# Minibinder substitutions at an interface with PilZ

The target is the pilus assembly protein PilZ from Caldibacillus debilis.

Target sequence: MLRIGDFLTIEIQEGTRLEKFRSKVADLDEESLYIEYPVNLRTNRTSFLMIGTNMQVSFTRDDSSYLFFTEVTGRVKRELPLLQLKRPGDDEIHRIQRREFVRIKWPVDIAVHPIRNEFSPFCTVTDDISAGGLSFYAPASVPLAENDPFISWIVLPLQSGYQYLKLKSAVVRTERARENANLLSAQFLEKTAQEEQHLMRFVFEVQLALRQKETRFRV

Starting binder sequence: MSEEEKETASPIDLIALRIVRSIHKLGKKLSELTEEEQKKLVEEYKDDFKDLFKGFGLDFDFDLSKIDLNEMVQRGIFVNPDYKDYEFLQ

A model of the two together, with the target as the first chain:
Amino acid sequence: MLRIGDFLTIEIQEGTRLEKFRSKVADLDEESLYIEYPVNLRTNRTSFLMIGTNMQVSFTRDDSSYLFFTEVTGRVKRELPLLQLKRPGDDEIHRIQRREFVRIKWPVDIAVHPIRNEFSPFCTVTDDISAGGLSFYAPASVPLAENDPFISWIVLPLQSGYQYLKLKSAVVRTERARENANLLSAQFLEKTAQEEQHLMRFVFEVQLALRQKETRFRV
Amino acid sequence: MSEEEKETASPIDLIALRIVRSIHKLGKKLSELTEEEQKKLVEEYKDDFKDLFKGFGLDFDFDLSKIDLNEMVQRGIFVNPDYKDYEFLQ
Repeated sequence: MLRIGDFLTIEIQEGTRLEKFRSKVADLDEESLYIEYPVNLRTNRTSFLMIGTNMQVSFTRDDSSYLFFTEVTGRVKRELPLLQLKRPGDDEIHRIQRREFVRIKWPVDIAVHPIRNEFSPFCTVTDDISAGGLSFYAPASVPLAENDPFISWIVLPLQSGYQYLKLKSAVVRTERARENANLLSAQFLEKTAQEEQHLMRFVFEVQLALRQKETRFRV
Repeated sequence: MSEEEKETASPIDLIALRIVRSIHKLGKKLSELTEEEQKKLVEEYKDDFKDLFKGFGLDFDFDLSKIDLNEMVQRGIFVNPDYKDYEFLQ
């Protein structure tokens, strides 16, 4: 279930304080999970965790959140220094419900921008959208792979008028759709409460419109 | 086009997508419009351009007479090929 390149959220109880970290799966073998040294989310500094440290780890896949518990079993040095964790069995990984965002299959105009000019920016329409992320088709030549960041420029057509959102995003999944096109699914990495409210409002407005249309046909 | 102008050009192209969609709803294609008709259409959308710049927090002074809808569609737009409302851009 875990894959190389998965982003991890790590939580460690230290005394009365819960510390949170971000990391990334660097490698896997039958018994071990190797991660980049965690960065403390409060201090934004790399942390060295002692062998035997117990931790809660979470990750997201296909719009679901997953949780497991593990411990630091060692340290290894490859192309870069890595922390070695006990690899959980699939039966030790729990699917958790956290804030679920309804997804709608609805075209929303977006522009897709690179962080550092890795590709030429382009415009498209979403295949689906939620308050948590979106999907769209991209040219196969665009070098966006799982976990790669990009900028979403989003035009939300709310009943109150257009709302314009610029959201840092990361690719969650890529699928080969056609000879020259991939379907990319992405999550929003950071959003303000107001941005989330606009997205949720838009999804609500579309759902309401679809229900009104469905009710007419049932009569 | 400078590197900074290139970075902001794609949000401007979102208005081109909106314009082309309106043409399609009228049963027309961009290729069926003369250059003069296209320029008039761009001028009709000048407030949409201003609104987009304000909405994204961009302070950009641009010349509408330099807008070329065909060039904008070709350079910056890749539309979902399976979505019927936008197949005019494929």

All structures and binding outcomes described here come from prediction, and none has been measured.

## Helix 1 and the C-terminal loop

If binder Arg18 is changed to Ile, binding to the target is likely to be much poorer than in the starting design. Arg18, in helix 1, lies against target Tyr162, whereas Ile only grazes that ring and target Asp109 and Val155. Binder Asp51 also loses its hydrogen bond to target Tyr164. The short, branched side chain probably cannot replace the reach of arginine, so the starting sequence remains the working design.

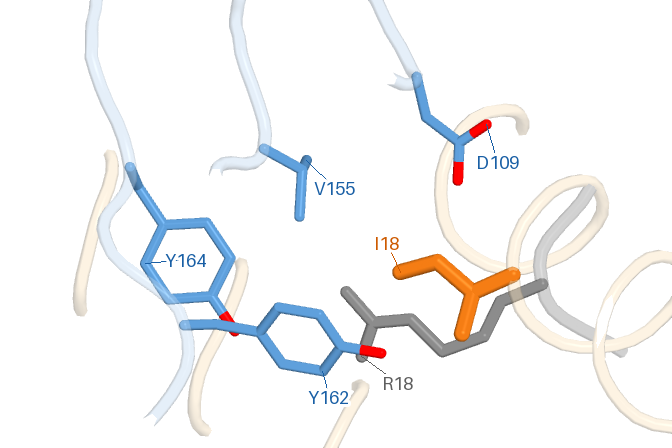
Arg18 to Ile near target Asp109, Val155, Tyr162 and Tyr164, with the old side chain in gray, the new one in orange and target residues in blue. Here and below, any dashes link polar atoms that lie close in one sampled model; the description keeps to bonds found in a majority of the models.

The next design combines Pro11 to Leu with Asp82 to Gln, and its predicted binding improves on the working design. In helix 1, Leu11 keeps the contact that proline made with target Trp153, and binder Glu7 now meets the same ring. In the C-terminal loop, residue 82 trades a salt bridge with target Arg178 for hydrogen bonds to target Asp127 and Tyr137. Leucine may suit both the helix and the aromatic surface, but this design cannot separate the two effects. Both substitutions are carried forward.

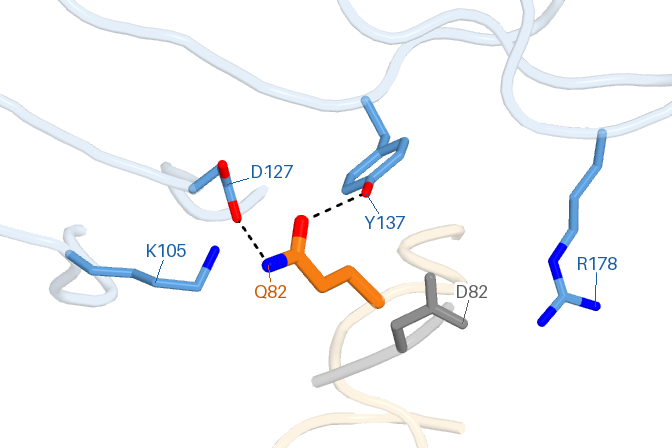
Asp82 to Gln, with target Lys105, Asp127, Tyr137 and Arg178.

For the Phe88 to Tyr variant, the computed affinity holds roughly steady. This loop residue only brushes target Pro107 as Phe and makes no lasting contact as Tyr, so the added hydroxyl appears to have little to act on. The working design keeps Phe88.

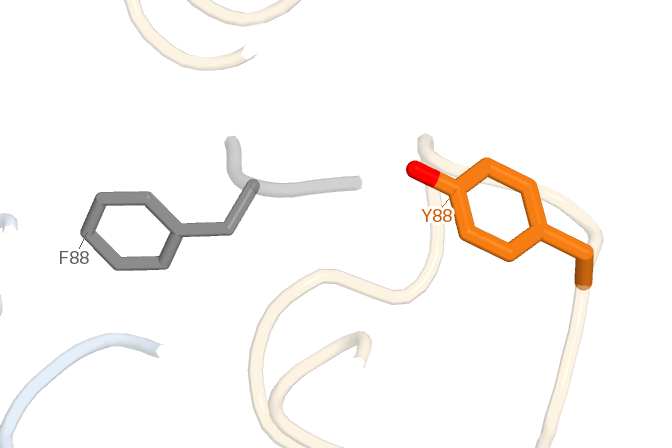
Phe88 to Tyr, with the old binder overlaid on the new pose and no target residue near enough to draw.

Given Leu14 to Phe, the design is expected to fall far short of the working design in binding. Leu14, in helix 1, sits among target strand residues Asp109, Ile110, Ala111, Cys123 and Val155. Phe retains these neighbors and adds target Trp153, but binder Asp51 loses hold of target Tyr164. The rigid ring may be too bulky for a site that leucine already fills, and Leu14 stays.

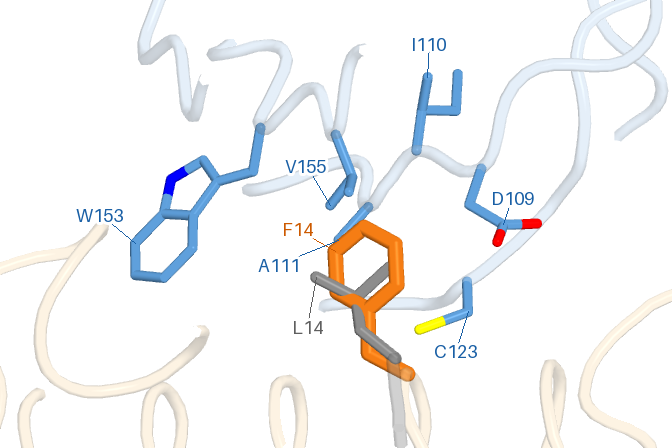
Leu14 to Phe among target Asp109, Ile110, Ala111, Cys123, Trp153 and Val155.

## The helices facing the target strands

If Arg18 to Ala and Ile77 to Leu are made together, binding is likely to be poorer. Ala18 gives up the contact with target Tyr162, while Leu77, in helix 3, settles more closely against target Cys123 and Thr124 than Ile did. Binder Leu17 and Asp51 part from target Asp109 and Tyr164, respectively. The result is consistent with a need for a long side chain at position 18, although neither substitution is isolated. Both are dropped.

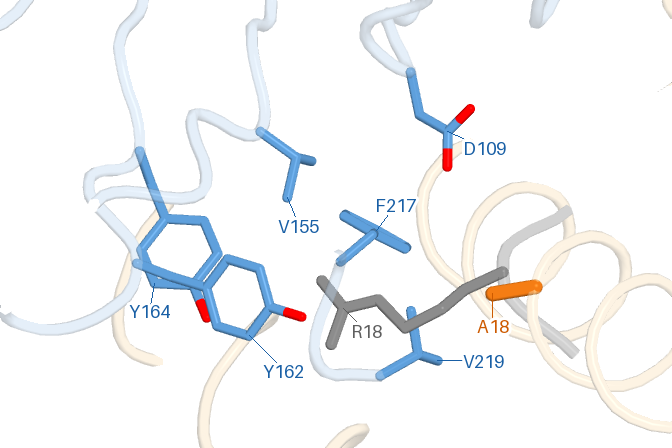
Arg18 to Ala, with target residues including Asp109, Val155, Tyr162 and Tyr164.

With Phe78 to Thr, predicted binding is weakened relative to the working design. At this stage Phe78, in helix 3, has only a marginal contact with target Cys123, and Thr has no stable partner. The binder nevertheless moves on the target, and its Leu17, Asp51 and Asn80 lose interactions with target Asp109, Tyr164 and Tyr137. The ring may help hold the binder in shape, and it is retained.

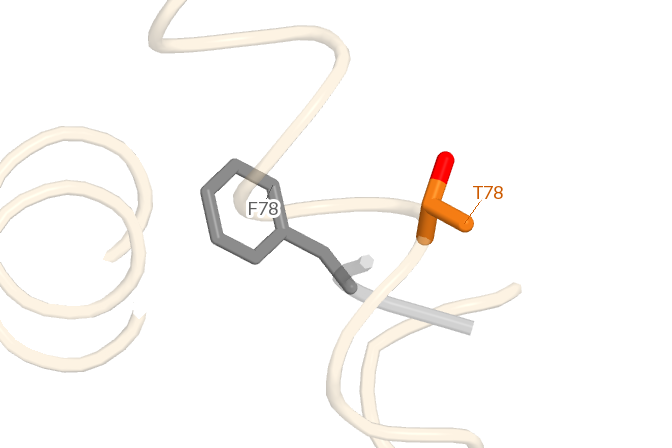
Phe78 to Thr, with the old binder overlaid on the new pose and no target residue within drawing range.

For the Phe56 to Leu variant, the modelled affinity declines sharply. From helix 2, Phe56 spans target Trp153, Val155, Tyr164 and Lys166, while Leu reaches only Trp153 and Tyr164. A broad aromatic face seems necessary to cover this patch, so the working design keeps Phe56.

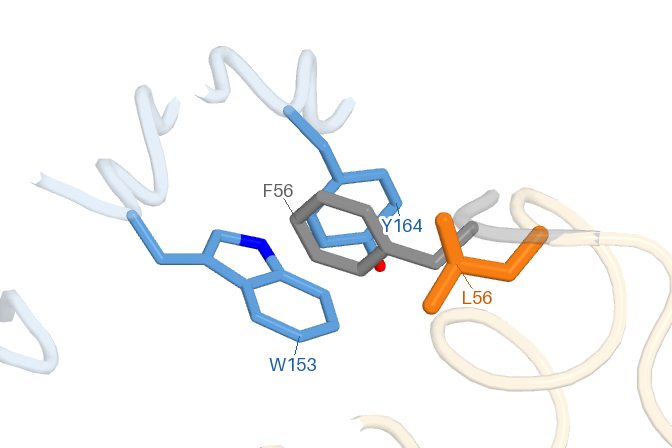
Phe56 to Leu beside target Trp153 and Tyr164, with the old binder overlaid on the new pose.

## Helix 1 from Ser10 to Arg21

Given Asp13 to Leu, the design is expected to surpass the working design in binding. Asp13 lies at the edge of contact with target Cys123, whereas Leu rests against target Phe122. The binder's N-terminus also rearranges its hydrogen bonds, with Met1, Glu3 and Lys6 engaging target Asn117, His113 and the Arg116 backbone. Replacing a carboxylate with a hydrocarbon probably suits this nonpolar stretch of strand. Leu13 joins the working design.

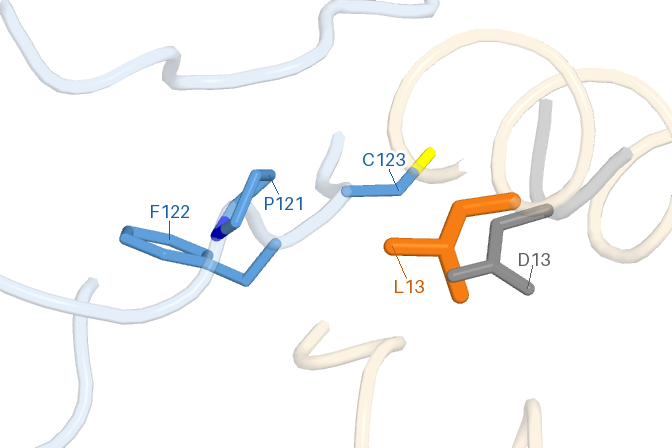
Asp13 to Leu, next to target Pro121, Phe122 and Cys123.

If Ser10 is changed to Thr, binding is likely to be comparable. Both hydroxyls hydrogen-bond to target His113, and Thr also touches target Trp153. Nearby, binder Glu7 gains a salt bridge to target Lys166, while binder Lys6 leaves target Pro121. The preserved hydroxyl may be what counts, and Ser10 stays.

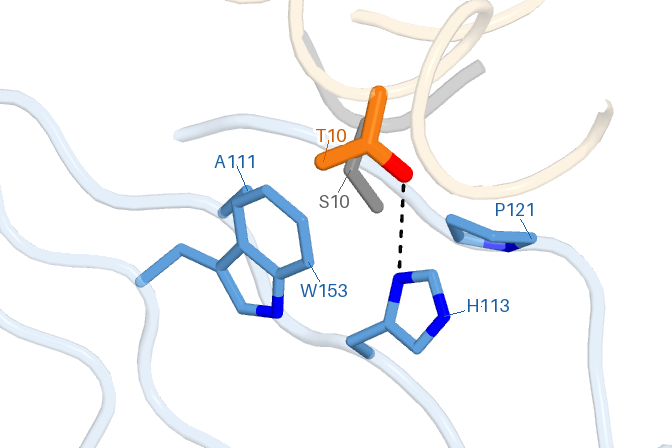
Ser10 to Thr, with target Ala111, His113, Pro121 and Trp153.

Arg21 to Ser leaves predicted binding essentially unchanged. The substitution removes a salt bridge to target Asp109, and Ser finds no consistent partner. The charge pair may contribute little because water competes for both groups, or new contacts, such as binder Phe56 with target Val155, may compensate. The working design keeps Arg21.

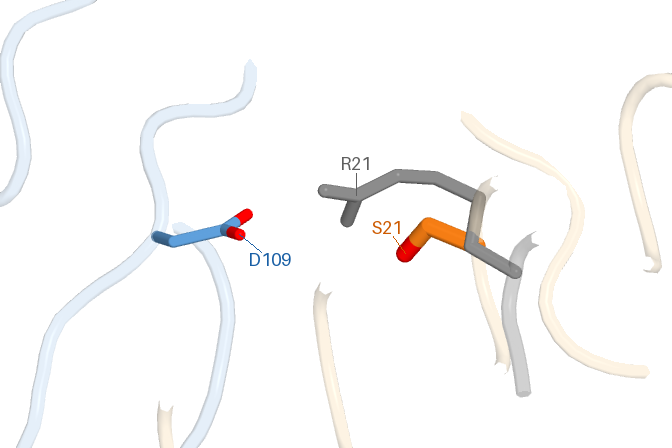
Arg21 to Ser, opposite target Asp109.

## The binder loops

For the Gln82 to Asp variant, the computed affinity stays about level. In the current working design Gln82 only skims target Tyr137, and Asp restores the salt bridge to target Arg178. Since this reversal costs nothing evident, Leu11 is the more plausible source of the earlier paired gain. Gln82 remains in place.

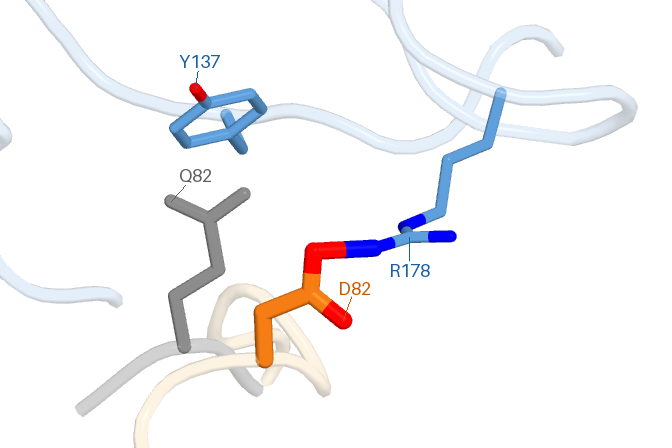
Gln82 to Asp, with target Tyr137 and Arg178.

Given Leu58 to Met, the design is expected to roughly equal the working design in binding. Either side chain extends from the loop after helix 2 to lie against target Trp153. Their similar size and nonpolar character probably make them interchangeable here, and Leu58 is kept.

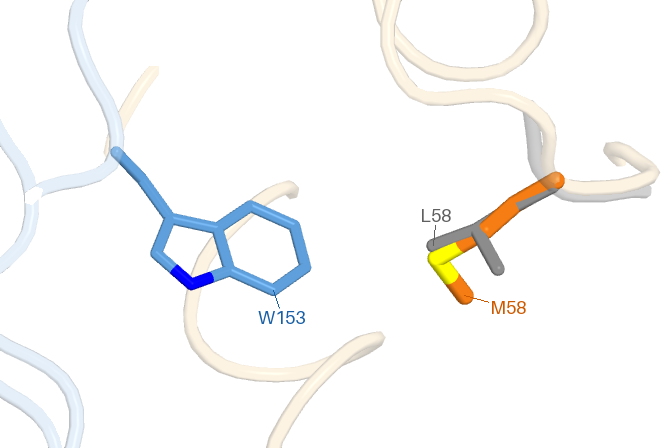
Leu58 to Met, against target Trp153.

## Around target Cys123, Val155 and Tyr164

If Gly76 is changed to Phe, binding is likely to be better. Gly76, in helix 3, forms a backbone-to-backbone hydrogen bond with target Cys123, whereas Phe lays a side chain across target Cys123 and Thr124. The binder repositions: its Arg18 gains a hydrogen bond to target Tyr164 and its Leu13 meets target Cys123, while the hydrogen bonds that Met1, Glu3 and Lys6 had gained are lost. The surface covered by the ring and the new placement appear to outweigh these losses. Phe76 enters the working design.

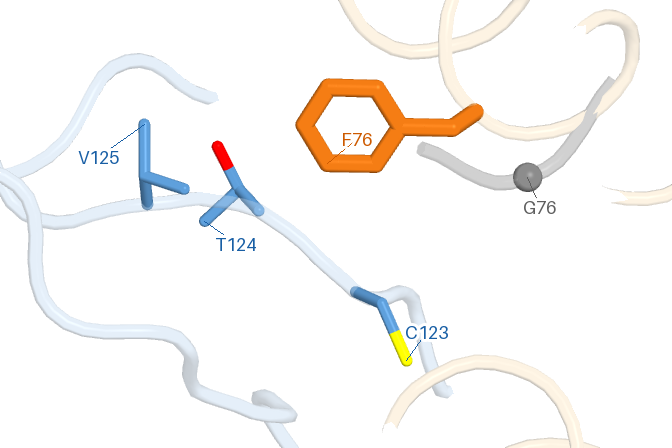
Gly76 to Phe beside target Cys123, Thr124 and Val125, with the old binder overlaid on the new pose.

With Leu14 to Arg, predicted binding is greatly weakened. Leu14 now nestles among target Asp109, Ile110, Cys123 and Val155, but the Arg variant cannot be placed reliably on the target, so its contacts are unknown. A long, charged side chain probably fits poorly in this largely nonpolar site, despite the nearby aspartate. Leu14 is retained.

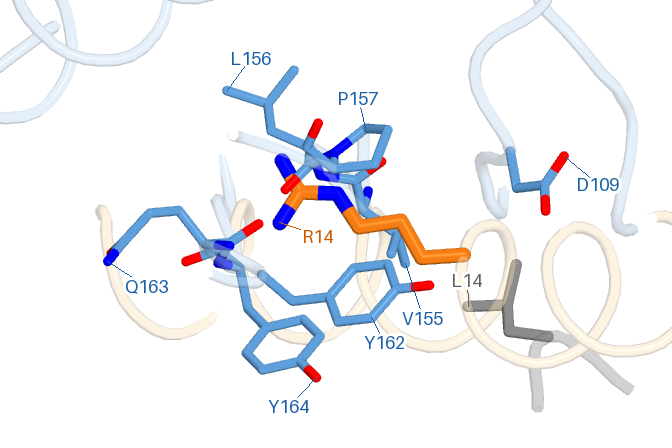
Leu14 to Arg, overlaid on the earlier design's pose, with target residues including Asp109, Val155, Tyr162 and Tyr164.

For the Leu52 to Val variant, the modelled affinity declines. Both residues contact target Tyr164 from helix 2, so the contacts alone do not explain the drop. Valine is shorter and less favorable in a helix, and either property could matter. The working design keeps Leu52.

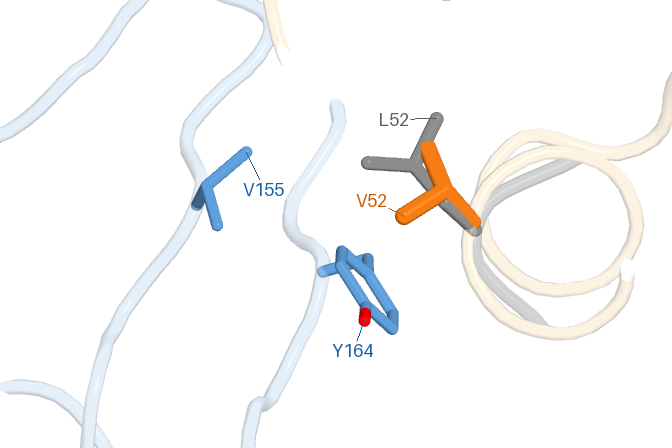
Leu52 to Val, with target Val155 and Tyr164.

Given Phe76 to Thr, the design is expected to bind far less well than the working design. Thr makes only glancing contact with target Cys123, where Phe covered both Cys123 and Thr124. The binder moves, and its Arg18 and Asn80 lose hydrogen bonds to target Tyr164 and the Cys123 backbone, although binder Asp51 regains Tyr164. Threonine seems to offer neither the surface of Phe nor the close backbone approach of Gly. Phe76 stays.

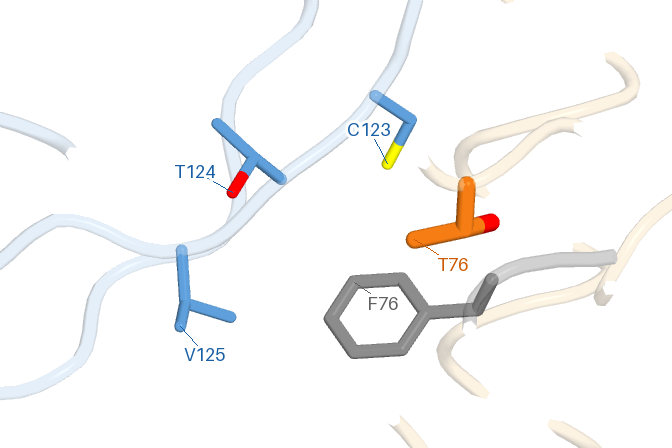
Phe76 to Thr, next to target Cys123, Thr124 and Val125.

If Leu14 to Met and Leu58 to Val are made together, binding is likely to be poorer. Met14 keeps target Ile110 and Val155 and adds Ala111, but gives up Asp109 and Cys123. Val58 still meets target Trp153. Binder Ser10 loses its hydrogen bond to target His113 and binder Leu17 leaves target Asp109, suggesting that helix 1 is less well seated. Either substitution could be responsible, and neither is adopted.

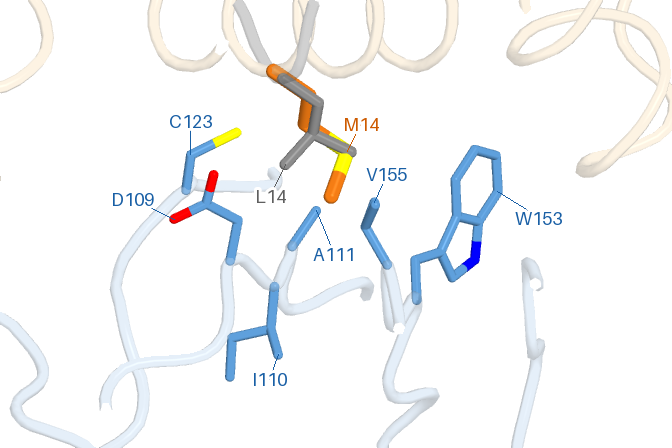
Leu14 to Met among target Asp109, Ile110, Ala111, Cys123, Trp153 and Val155.

Combining Leu14 to Arg with Val79 to Ile weakens predicted binding severely. In the working design, Leu14 occupies its site beside target Ile110 and Val155, and Val79, in helix 3, touches target Phe122 and Pro139. The variant yields no dependable model of the complex. Arg14 alone has a similar effect, so little can be inferred about Ile79, and both are set aside.

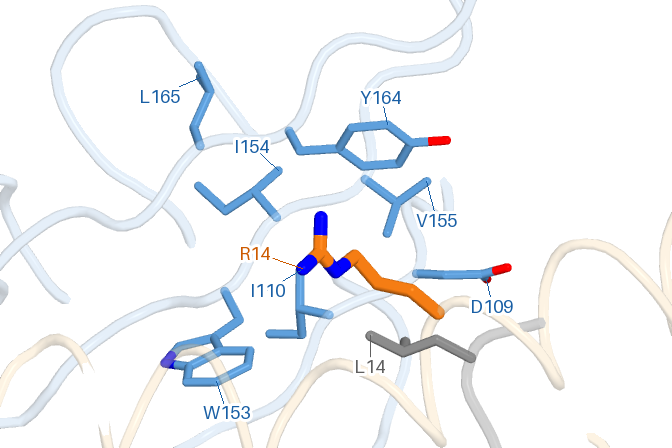
Leu14 to Arg, overlaid on the earlier design's pose, with target residues including Asp109, Ile110, Trp153, Val155 and Tyr164.

## The interface as a whole

The best design overall carries Pro11 to Leu, Asp13 to Leu, Gly76 to Phe and Asp82 to Gln. It is predicted to bind far better than the starting design, and its interface is modelled with confidence.

Final binder sequence: MSEEEKETASLILLIALRIVRSIHKLGKKLSELTEEEQKKLVEEYKDDFKDLFKGFGLDFDFDLSKIDLNEMVQRFIFVNPQYKDYEFLQ

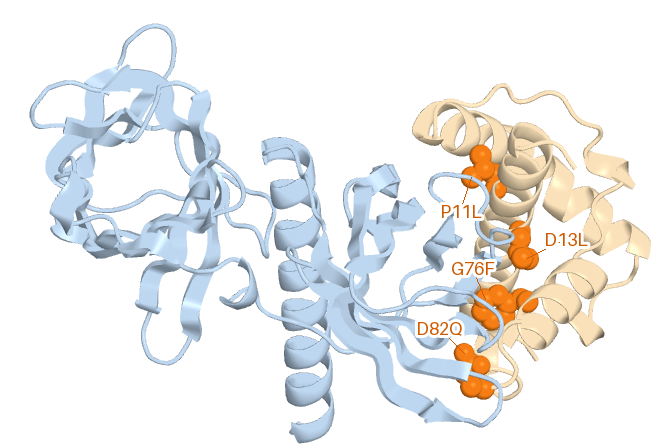
The final complex, with the target in pale blue, the binder in pale orange and the side chains that differ from the start as orange spheres.

The predictions favor a binder that covers the target's strands with well-fitted nonpolar side chains. On helix 1, they favor Leu14 against target Ile110, Cys123 and Val155, Leu13 beside target Phe122 and Cys123, and probably Leu11 against target Trp153. Helix 2 does best with aromatic Phe56 across target Trp153 and Tyr164, supported by Leu52, while position 58 accepts Leu or Met. Helix 3 benefits from Phe76 over target Cys123 and Thr124, and from keeping Phe78 despite its limited direct contact.

Among polar residues, the models prefer the long Arg18 beside target Tyr162 and Tyr164, and accept either Ser or Thr at position 10 opposite target His113. Salt bridges from binder positions 21 and 82 appear optional, and position 88 tolerates Phe or Tyr. The predictions argue against a ring or a positive charge at position 14, a short side chain at 18, smaller aliphatic residues at 52 or 56, and threonine at 76 or 78.